# A nanobody against a CbiX protein: a stepwise redesign

The target was the cobalamin biosynthesis protein CbiX from an unclassified member of Candidatus Riflebacteria; the sequence used may be a single domain of it.

Target sequence: MTTATYSLLVFHGSARETAGNAATSFADKLRSANCQRDFSICFLRGAEPVLDKAIATVIADGHKKLRLIPLFLLPGSHTSEEIPAIVERFRKENPAVEFEVCECLVHSPQFVDFVADQITRD

The binder was a nanobody, a single antibody domain that meets its target through three loops (CDR1 to CDR3) and, here, part of its framework. Every structure and every outcome below was computed, and none was measured in a laboratory.

Starting nanobody: QVQLQESGGGLVQAGGSLRLSCAASGNSLSDYENGWYRQAPGKEREFVAGIDGDDTNYADSVKGRFTISRDNAKNTVYLQMNSLKPEDTAVYYCAAWSESDDFDYWGQGTQVTVSS

Co-folded model of the target and the binder:
């Protein structure tokens, strides 16, 4: 029996309306693409929910396996320092919860394939 | 680089108003997005309001009651808080950030307490 993973899509975020609209549109497209597992979006800056509150909500809802998916192209202080520090605090507070933090997009073979297709298509 | 200092917090009765100020020294705030966050005891930090140029964004819990604004000449960001509720009781933090700079700047916070 496989325990279901809850995913959090982590955007940097912005107060700009177009950035917020793009994030929700992306989430809607994922739901239309028949994603079979629960997920939601969250932001480091400029929009709600903030990552910290999003994690707390998912844990309070009873989820025991959380996967954080940073929607960042390149590594930086957010992905190497801020997000890990937040997760480590929640690990200490919630020892029964498993956390996975995915790498940035450039480390994904699937993203490399996507970009390669854009370069080579007619 | 920018240093941020909040002021204007205090005790207020429900239904009342407060205006928070966030004075910046160093670089101009116009080089960054700016915002307000809050944290009540025992709760996680939450987004309140953000501003980038003419664009503003608000948490649903404060829409219609709070207004963020910026005065570039004074290098100051404001949060006008109207129709305050006990649920608004928190430490309020000013922040400045830029996606391209990969650094955030935070103030030390100012306490807002709304009594019923």
């Amino acid at each position: 029996m496989t325990t279901a993973t809850y995913s959090l899509l982590v955007f940097h975020g912005s107060a700009r309306e177009t950035a917020g609209n793009a994030a929700t549109s992306f989430a809607d497209k994922l739901r239309s693409a028949n994603c079979q597992r629960d997920f939601s979006i969250c932001f480091l800056r400029g929009a709600e929910p903030v990552l910290d509150k999003a994690i707390a909500t998912v844990i309070a809802d009873g989820h025991k396996k959380l996967r954080l998916i940073p929607l960042f192209l390149l590594p930086g202080s957010h992905t190497s320092e801020e997000i890990p520090a937040i997760v480590e605090r929640f690990r200490k507070e919630n020892p029964a919860v498993e956390f996975e933090v995915c790498e940035c997009l450039v480390h994904s073979p699937q993203f490399v394939d996507f970009v390669a297709d854009q370069i080579t298509r007619d | 680089q920018v240093q941020l200092q909040e002021s204007g917090g205090g005790l207020v009765q429900a239904g009342g108003s407060l205006r928070l100020s966030c004075a910046a020294s160093g670089n101009s705030l116009s080089d960054y997005e700016n915002g307000w966050y809050r944290q009540a005891p025992g709760k996680e930090r939450e987004f309140v309001a953000g501003i980038d140029g003419d664009d503003t964004n608000y948490a649903d819990s404060v829409k219609g009651r709070f207004t963020i604004s910026r005065d570039n000449a004074k290098n100051t960001v404001y949060l006008q808080m109207n129709s305050l509720k006990p649920e608004d009781t928190a430490v309020y933090y000013c922040a400045a950030w830029s996606e391209s700079d990969d650094f955030d700047y935070w103030g030390q916070g100012t306490q807002v307490t709304v009594s019923s």

Residues are numbered sequentially along each chain. The site combined target loops, around H12 to R16 and R45 to V50, with helix residues including E17, D52, K53, S77, E81 and R89. It carried charges of both signs. In the starting model, binder E33 reached target S14, A15 and R16, while binder D52 and D55 lay against target R16. Binder N57 met A15 and G46, and W97 lay over R45 and G46. Binder D102 met G76 and S77, and D104 paired with R45. On the framework side, binder E44, R45 and E46 formed salt bridges with target R89, D52 and K53.

## Step 1: W97R

The change W97R, in CDR3, came out far behind the baseline in the prediction, so W97 stayed. The tryptophan had rested on target R45 and G46. With arginine, the model gave no trustworthy placement of the binder. A likely reason is that a second positive charge was unwelcome beside target R45.

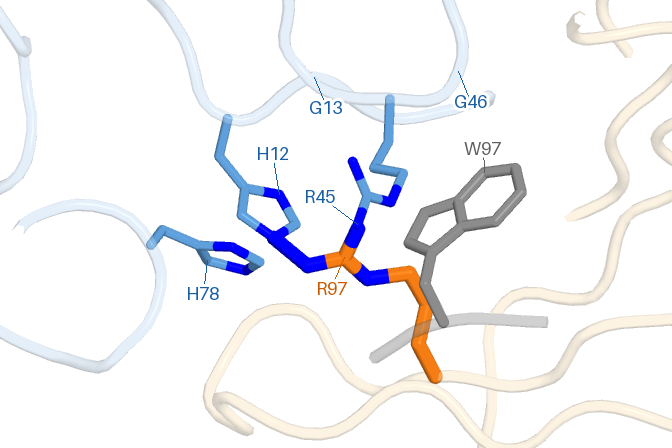
Close-up of W97R, with the old side chain in gray, the new one in orange and target residues in blue, including H12, R45 and G46. Throughout, dashed lines are the polar contacts of just the one model drawn; a bond that most other predictions lack is treated as absent in the text.

## Step 2: E33I and N57F

E33I in CDR1 and N57F in CDR2 were tried together, and the pair came out far behind in the prediction. The baseline was kept. E33 had hydrogen-bonded to target S14 and the A15 backbone and formed a salt bridge with R16; N57 had packed on A15 and hydrogen-bonded to the G46 backbone. Neither new side chain can make such polar contacts, which may be why the docked arrangement was lost. The pair does not show which change mattered more.

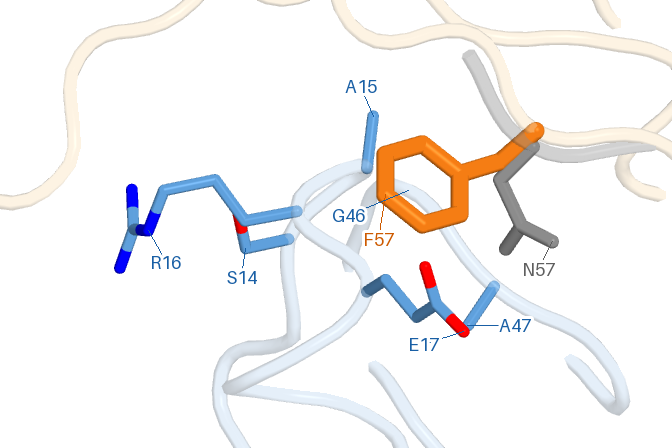
Close-up of N57F, laid onto the earlier design's pose, near target S14, A15, R16 and G46.

## Step 3: D52T

D52T, a single change in CDR2, came out ahead in the prediction and became the new baseline. D52 had packed on target R16 and formed a salt bridge with it; T52 packed on both A15 and R16. Elsewhere, binder D55 gained a hydrogen bond to the E17 backbone, while E33 lost its salt bridge with R16. With two salt bridges gone, the contacts alone do not clearly explain the gain.

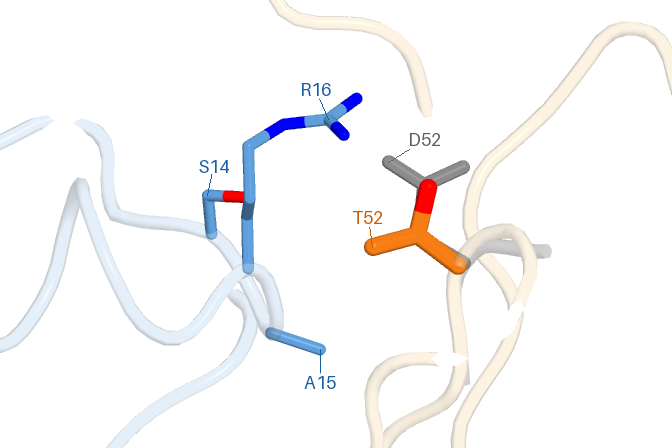
Close-up of D52T beside target S14, A15 and R16.

## Step 4: I51L, D55G, A59S and S98R

Three CDR2 changes, I51L, D55G and A59S, were joined by S98R in CDR3. The set came out behind in the prediction, and the T52 baseline remained. D55 had packed on target R16 and hydrogen-bonded to the E17 backbone; G55 did neither, having no side chain to do it with. Binder D54 picked up a salt bridge with R16, evidently not enough to compensate. Positions 51 and 59 kept their marginal contacts, and R98 lost a slight touch on H12. The loss cannot be assigned to one change.

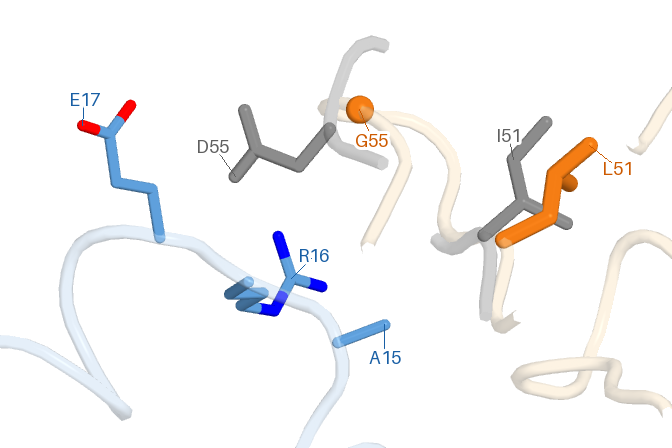
Close-up of D55G and I51L near target A15, R16 and E17.

## Step 5: D55P

D55P was tested alone and came out far behind in the prediction, leaving the baseline unchanged. The proline held no steady contact with the target, whereas D55 had engaged both R16 and the E17 backbone. Proline is uncharged and its side chain cannot hydrogen-bond, a plausible reason for the drop. Because nothing else changed, this result belongs to position 55.

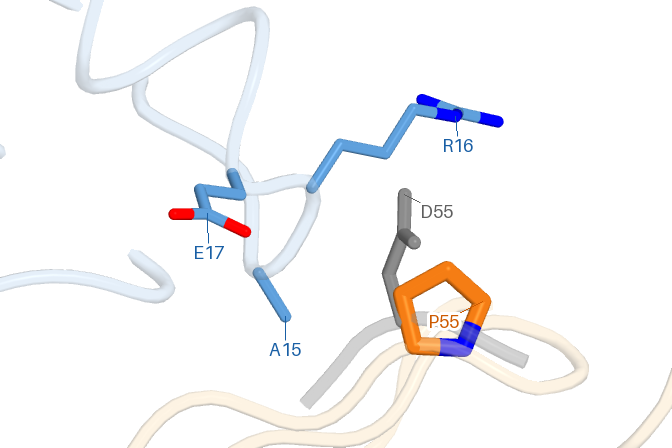
Close-up of D55P near target A15, R16 and E17.

## Step 6: S98L

S98L, in CDR3, came out level with the baseline in the prediction and was not carried forward. S98 had only grazed target H12. In the variant, the backbone of L98 hydrogen-bonded to H12, and binder E99 formed a salt bridge with R16. Those extra contacts brought no predicted benefit, and the model does not show why.

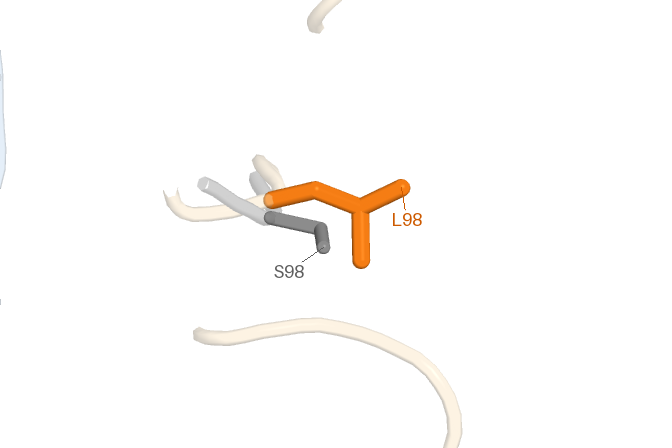
Close-up of S98L, with no target residue close enough to be drawn.

## Step 7: E33D and D55V

E33D and D55V, made together, came out far behind in the prediction, so both original residues stayed. E33 had been hydrogen-bonded to target S14 and the A15 backbone, and D55 to the E17 backbone. The variant had no reliable docked pose. Aspartate keeps the charge of glutamate but is shorter, and valine is nonpolar, so either change could have cost polar contacts. Their separate shares are unknown.

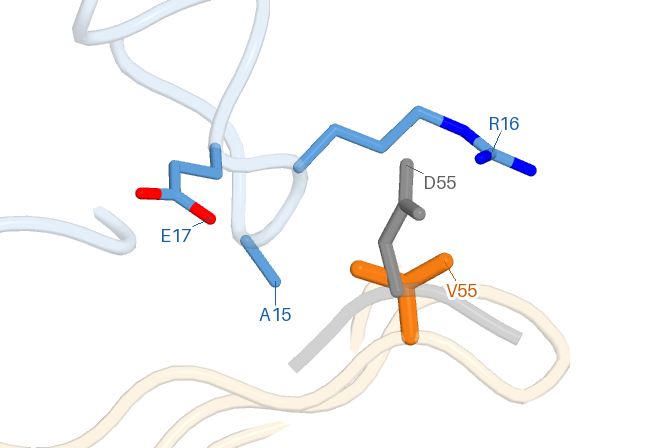
Close-up of D55V near target A15, R16 and E17.

## Step 8: E33S and N57S

E33S and N57S put a small serine at each position, and the pair came out far behind in the prediction. The baseline stood. Serine is polar, but it is shorter than either glutamate or asparagine and may not have reached the same partners around target S14, A15 and G46. The model could not place this variant with confidence, and the two effects remain entangled.

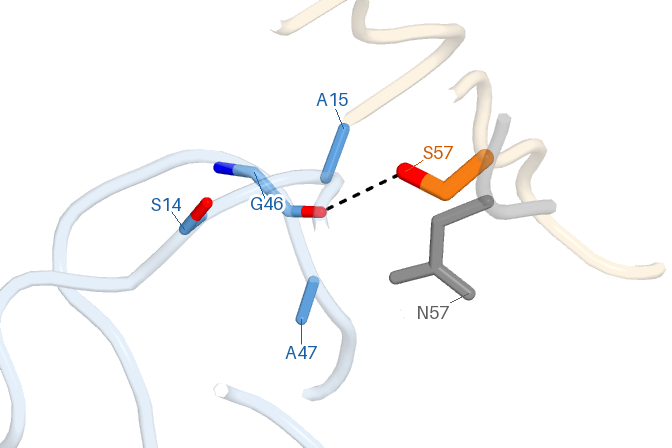
Close-up of N57S near target S14, A15, G46 and A47.

## Step 9: D102S

D102S, a lone CDR3 change, came out behind in the prediction, and D102 was retained. The aspartate had packed on target G76 and S77, with hydrogen bonds to S77 from its backbone and to the S77 backbone from its side chain. S102 kept only the bond from its own backbone. The smaller, uncharged side chain probably gave up the rest.

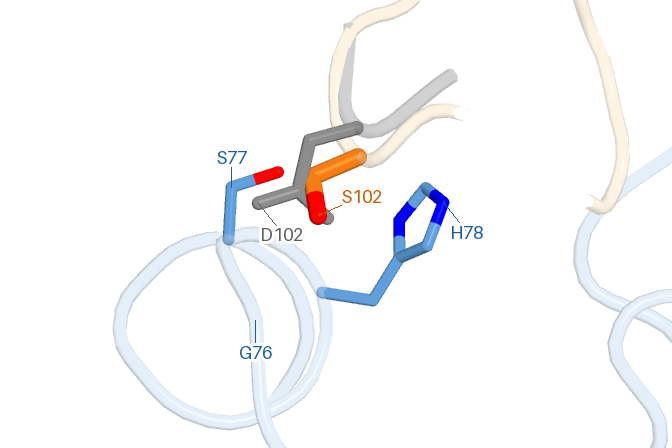
Close-up of D102S near target G76, S77 and H78.

## Step 10: E33H, T52Y, D55E and T56L

E33H in CDR1 was combined with T52Y, D55E and T56L in CDR2. Together they came out far behind in the prediction, and none was kept. The baseline's contacts with target S14, A15, R16 and E17 could not be traced in the variant, which lacked a dependable pose. Histidine does not carry glutamate's negative charge, and tyrosine is much bulkier than threonine; either might have disturbed the fit, but four simultaneous changes leave the cause open.

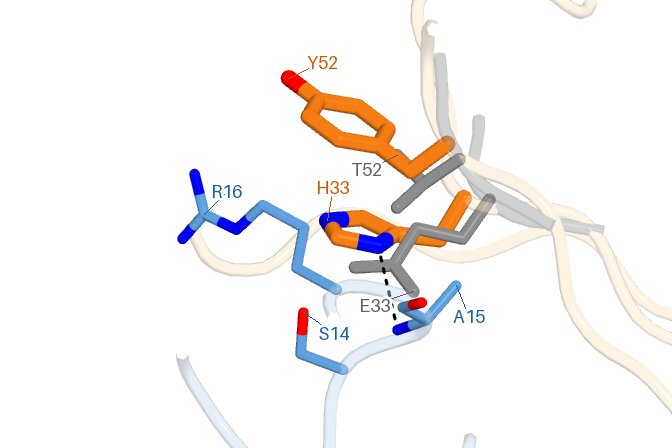
Close-up of E33H and T52Y near target S14, A15 and R16.

## Step 11: T52H, T56F, W97F and E99S

T52H and T56F in CDR2 were paired with W97F and E99S in CDR3, and the set came out far behind in the prediction. The baseline did not move. H52 still packed on target R16 but no longer on A15. F97 lay on H12 and R45 but left G46, and S99 only grazed H12, where E99 had packed. Binder D55 also lost its hydrogen bond to the E17 backbone. That scattered loss of contact fits the result without singling out a change.

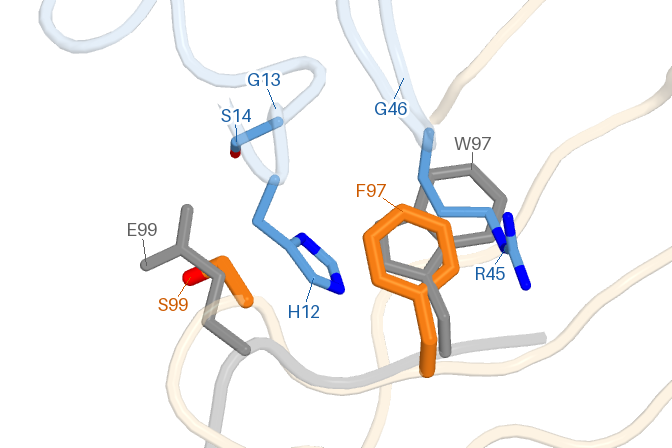
Close-up of W97F and E99S near target H12, S14, R45 and G46.

## Step 12: T52V, N57F, D102Y and F103S

T52V and N57F in CDR2 were made with D102Y and F103S in CDR3. This set came out far behind in the prediction and was dropped. It replaced N57, which bonded to the G46 backbone, and D102, which bonded to S77, while F103 had made no steady contact. Phenylalanine cannot replace asparagine's hydrogen bond, one possible reason for the failure, though no change was isolated and no firm pose emerged.

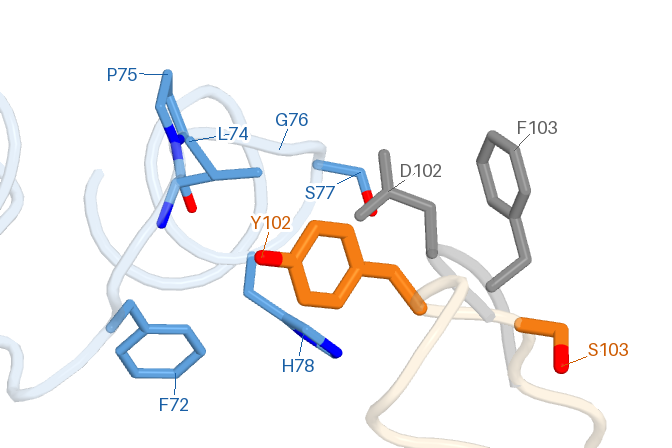
Close-up of D102Y and F103S, laid onto the earlier design's pose, near target G76, S77 and H78.

## Step 13: G53D and E99L

G53D in CDR2 and E99L in CDR3 came out ahead in the prediction, and both were carried forward. D53 itself made no steady contact. L99 packed on target S14, where E99 had packed on H12. Nearby, binder D54 gained a salt bridge with R16, and D55 added packing on E17. Extra negative charge near R16 may have helped, but the pair cannot be separated.

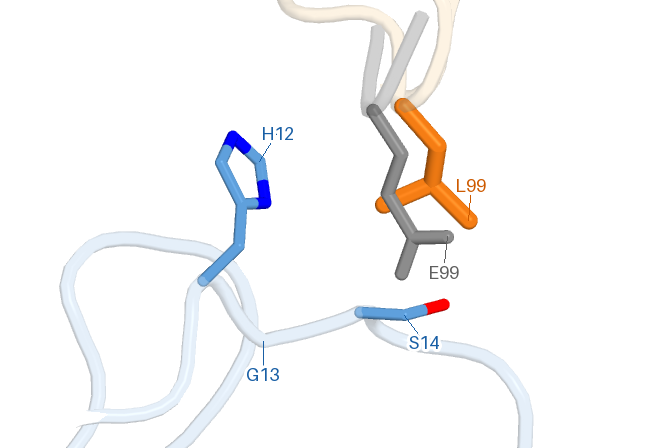
Close-up of E99L near target H12, G13 and S14.

## Step 14: G50W, I51V, D55R and D104W

G50W, I51V and D55R in CDR2 were combined with D104W in CDR3. The set came out far behind in the prediction, so the baseline with D53 and L99 stayed. D104 had formed a salt bridge with target R45, which an uncharged tryptophan cannot do, and D55R put a positive charge where an acid had faced R16. Either could have contributed to the missing pose, as could the bulk of W50.

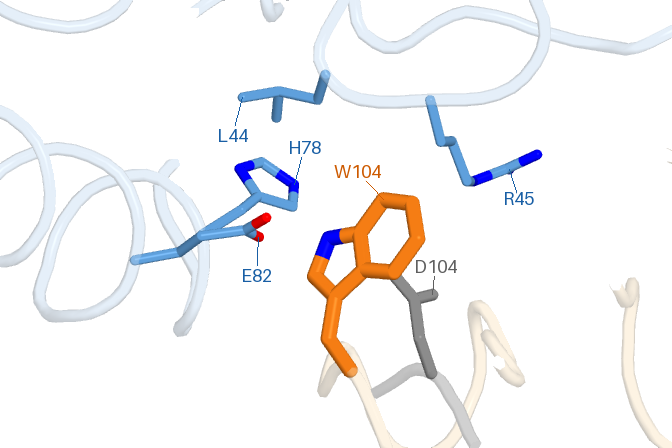
Close-up of D104W near target L44, R45, H78 and E82.

## Step 15: D101E

D101E, alone in CDR3, came out level in the prediction, and D101 was kept. Neither the aspartate nor the longer glutamate held a steady contact with the target. The charge was also unchanged, so a flat result is unsurprising.

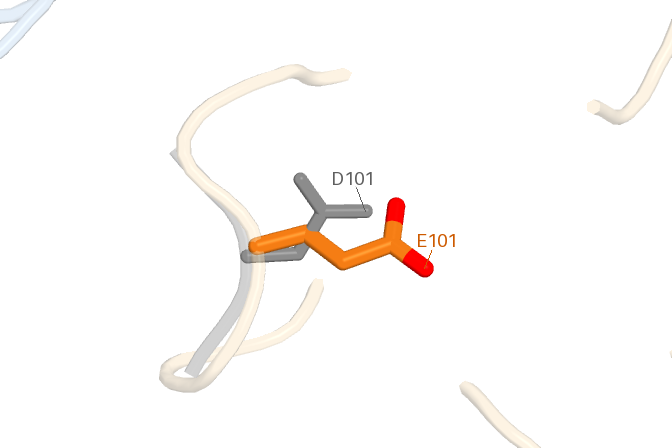
Close-up of D101E, with no target residue close enough to be drawn.

## Step 16: E33P and A59S

E33P in CDR1 and A59S in CDR2 came out far behind in the prediction, and the baseline held. E33 had supplied hydrogen bonds to target S14 and the A15 backbone, which a proline side chain cannot make. A59 had only brushed E48. The loss at 33 is the likelier cause, although the pair was not split and the pose was unreliable.

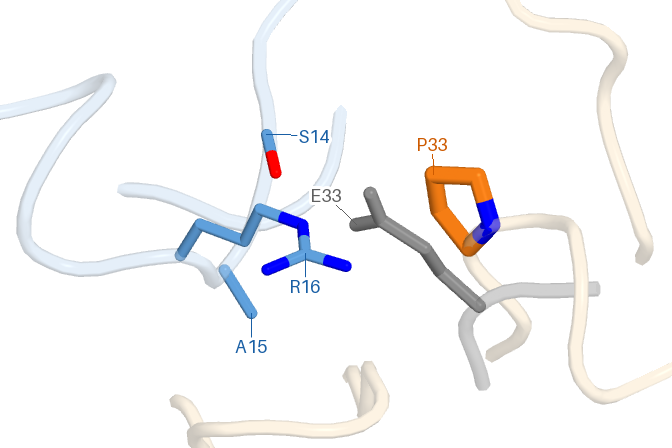
Close-up of E33P near target S14, A15 and R16.

## Step 17: D54S, W97S, L99E and F103R

D54S in CDR2 was made with W97S, L99E and F103R in CDR3. The set came out ahead in the prediction and became the baseline. R103 formed a salt bridge with target E81, where F103 had packed on S77. S54 kept a hydrogen bond to R16, and D53 now formed a salt bridge with that arginine. In exchange, S97 only grazed H12, and E99, the starting residue restored, made no steady contact. The new opposite-charge pairs may outweigh the lost packing, but no single change can take the credit.

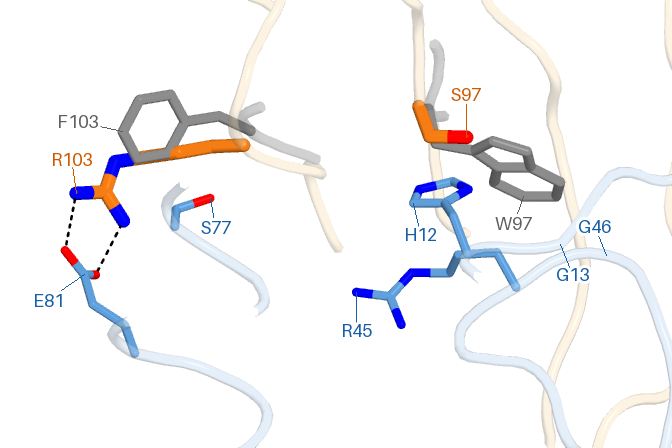
Close-up of W97S and F103R near target H12, R45, G46, S77 and E81.

## The resulting design

The design from step 17 was the overall best and came out far ahead of the start in the prediction, with a confidently modelled interface. It carried D52T, G53D, D54S, W97S and F103R.

Final nanobody: QVQLQESGGGLVQAGGSLRLSCAASGNSLSDYENGWYRQAPGKEREFVAGITDSDTNYADSVKGRFTISRDNAKNTVYLQMNSLKPEDTAVYYCAASSESDDRDYWGQGTQVTVSS

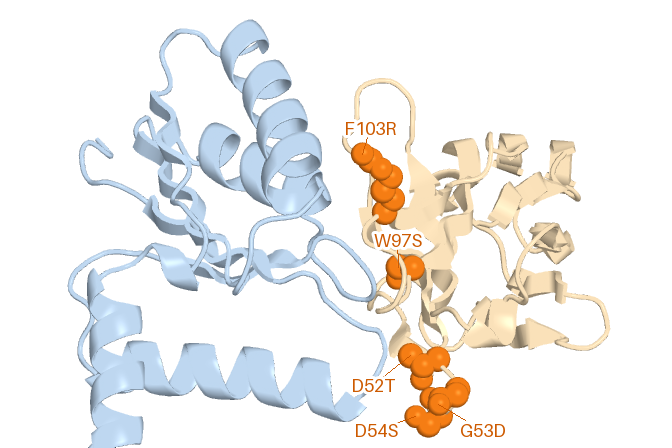
The whole final complex, with the target in pale blue, the binder in pale orange and the side chains that differ from the start as orange spheres.

## What this target wants from a binder

The predictions favor polar and acidic side chains matched to the target's own charges. At position 33, glutamate serves S14 and the A15 backbone; isoleucine, aspartate, serine, histidine and proline all accompanied large predicted losses, though always with other changes. Asparagine at 57 looks similarly valuable beside A15 and G46, with the same caveat.

Around target R16, aspartate at 55 is the better supported choice: proline alone was strongly disfavored, and no combination replacing D55 came out ahead. At 52, threonine beat aspartate in a direct test, so more acid is not always better. D53 and S54 also contact R16 in the final model, but their individual value is unproven.

In CDR3, aspartate at 102 suits S77, as its replacement by serine alone showed. D104 pairs with target R45, and R103 with E81, though neither was tested alone. Arginine at 97, beside target R45, is best avoided; serine was tolerated there within a successful set. Positions 98 and 101 mattered little in the changes tried, and 99 remains unresolved. The framework salt bridges from binder E44, R45 and E46 to target R89, D52 and K53 persisted in the final model, and although they were never tested, keeping them is the cautious choice.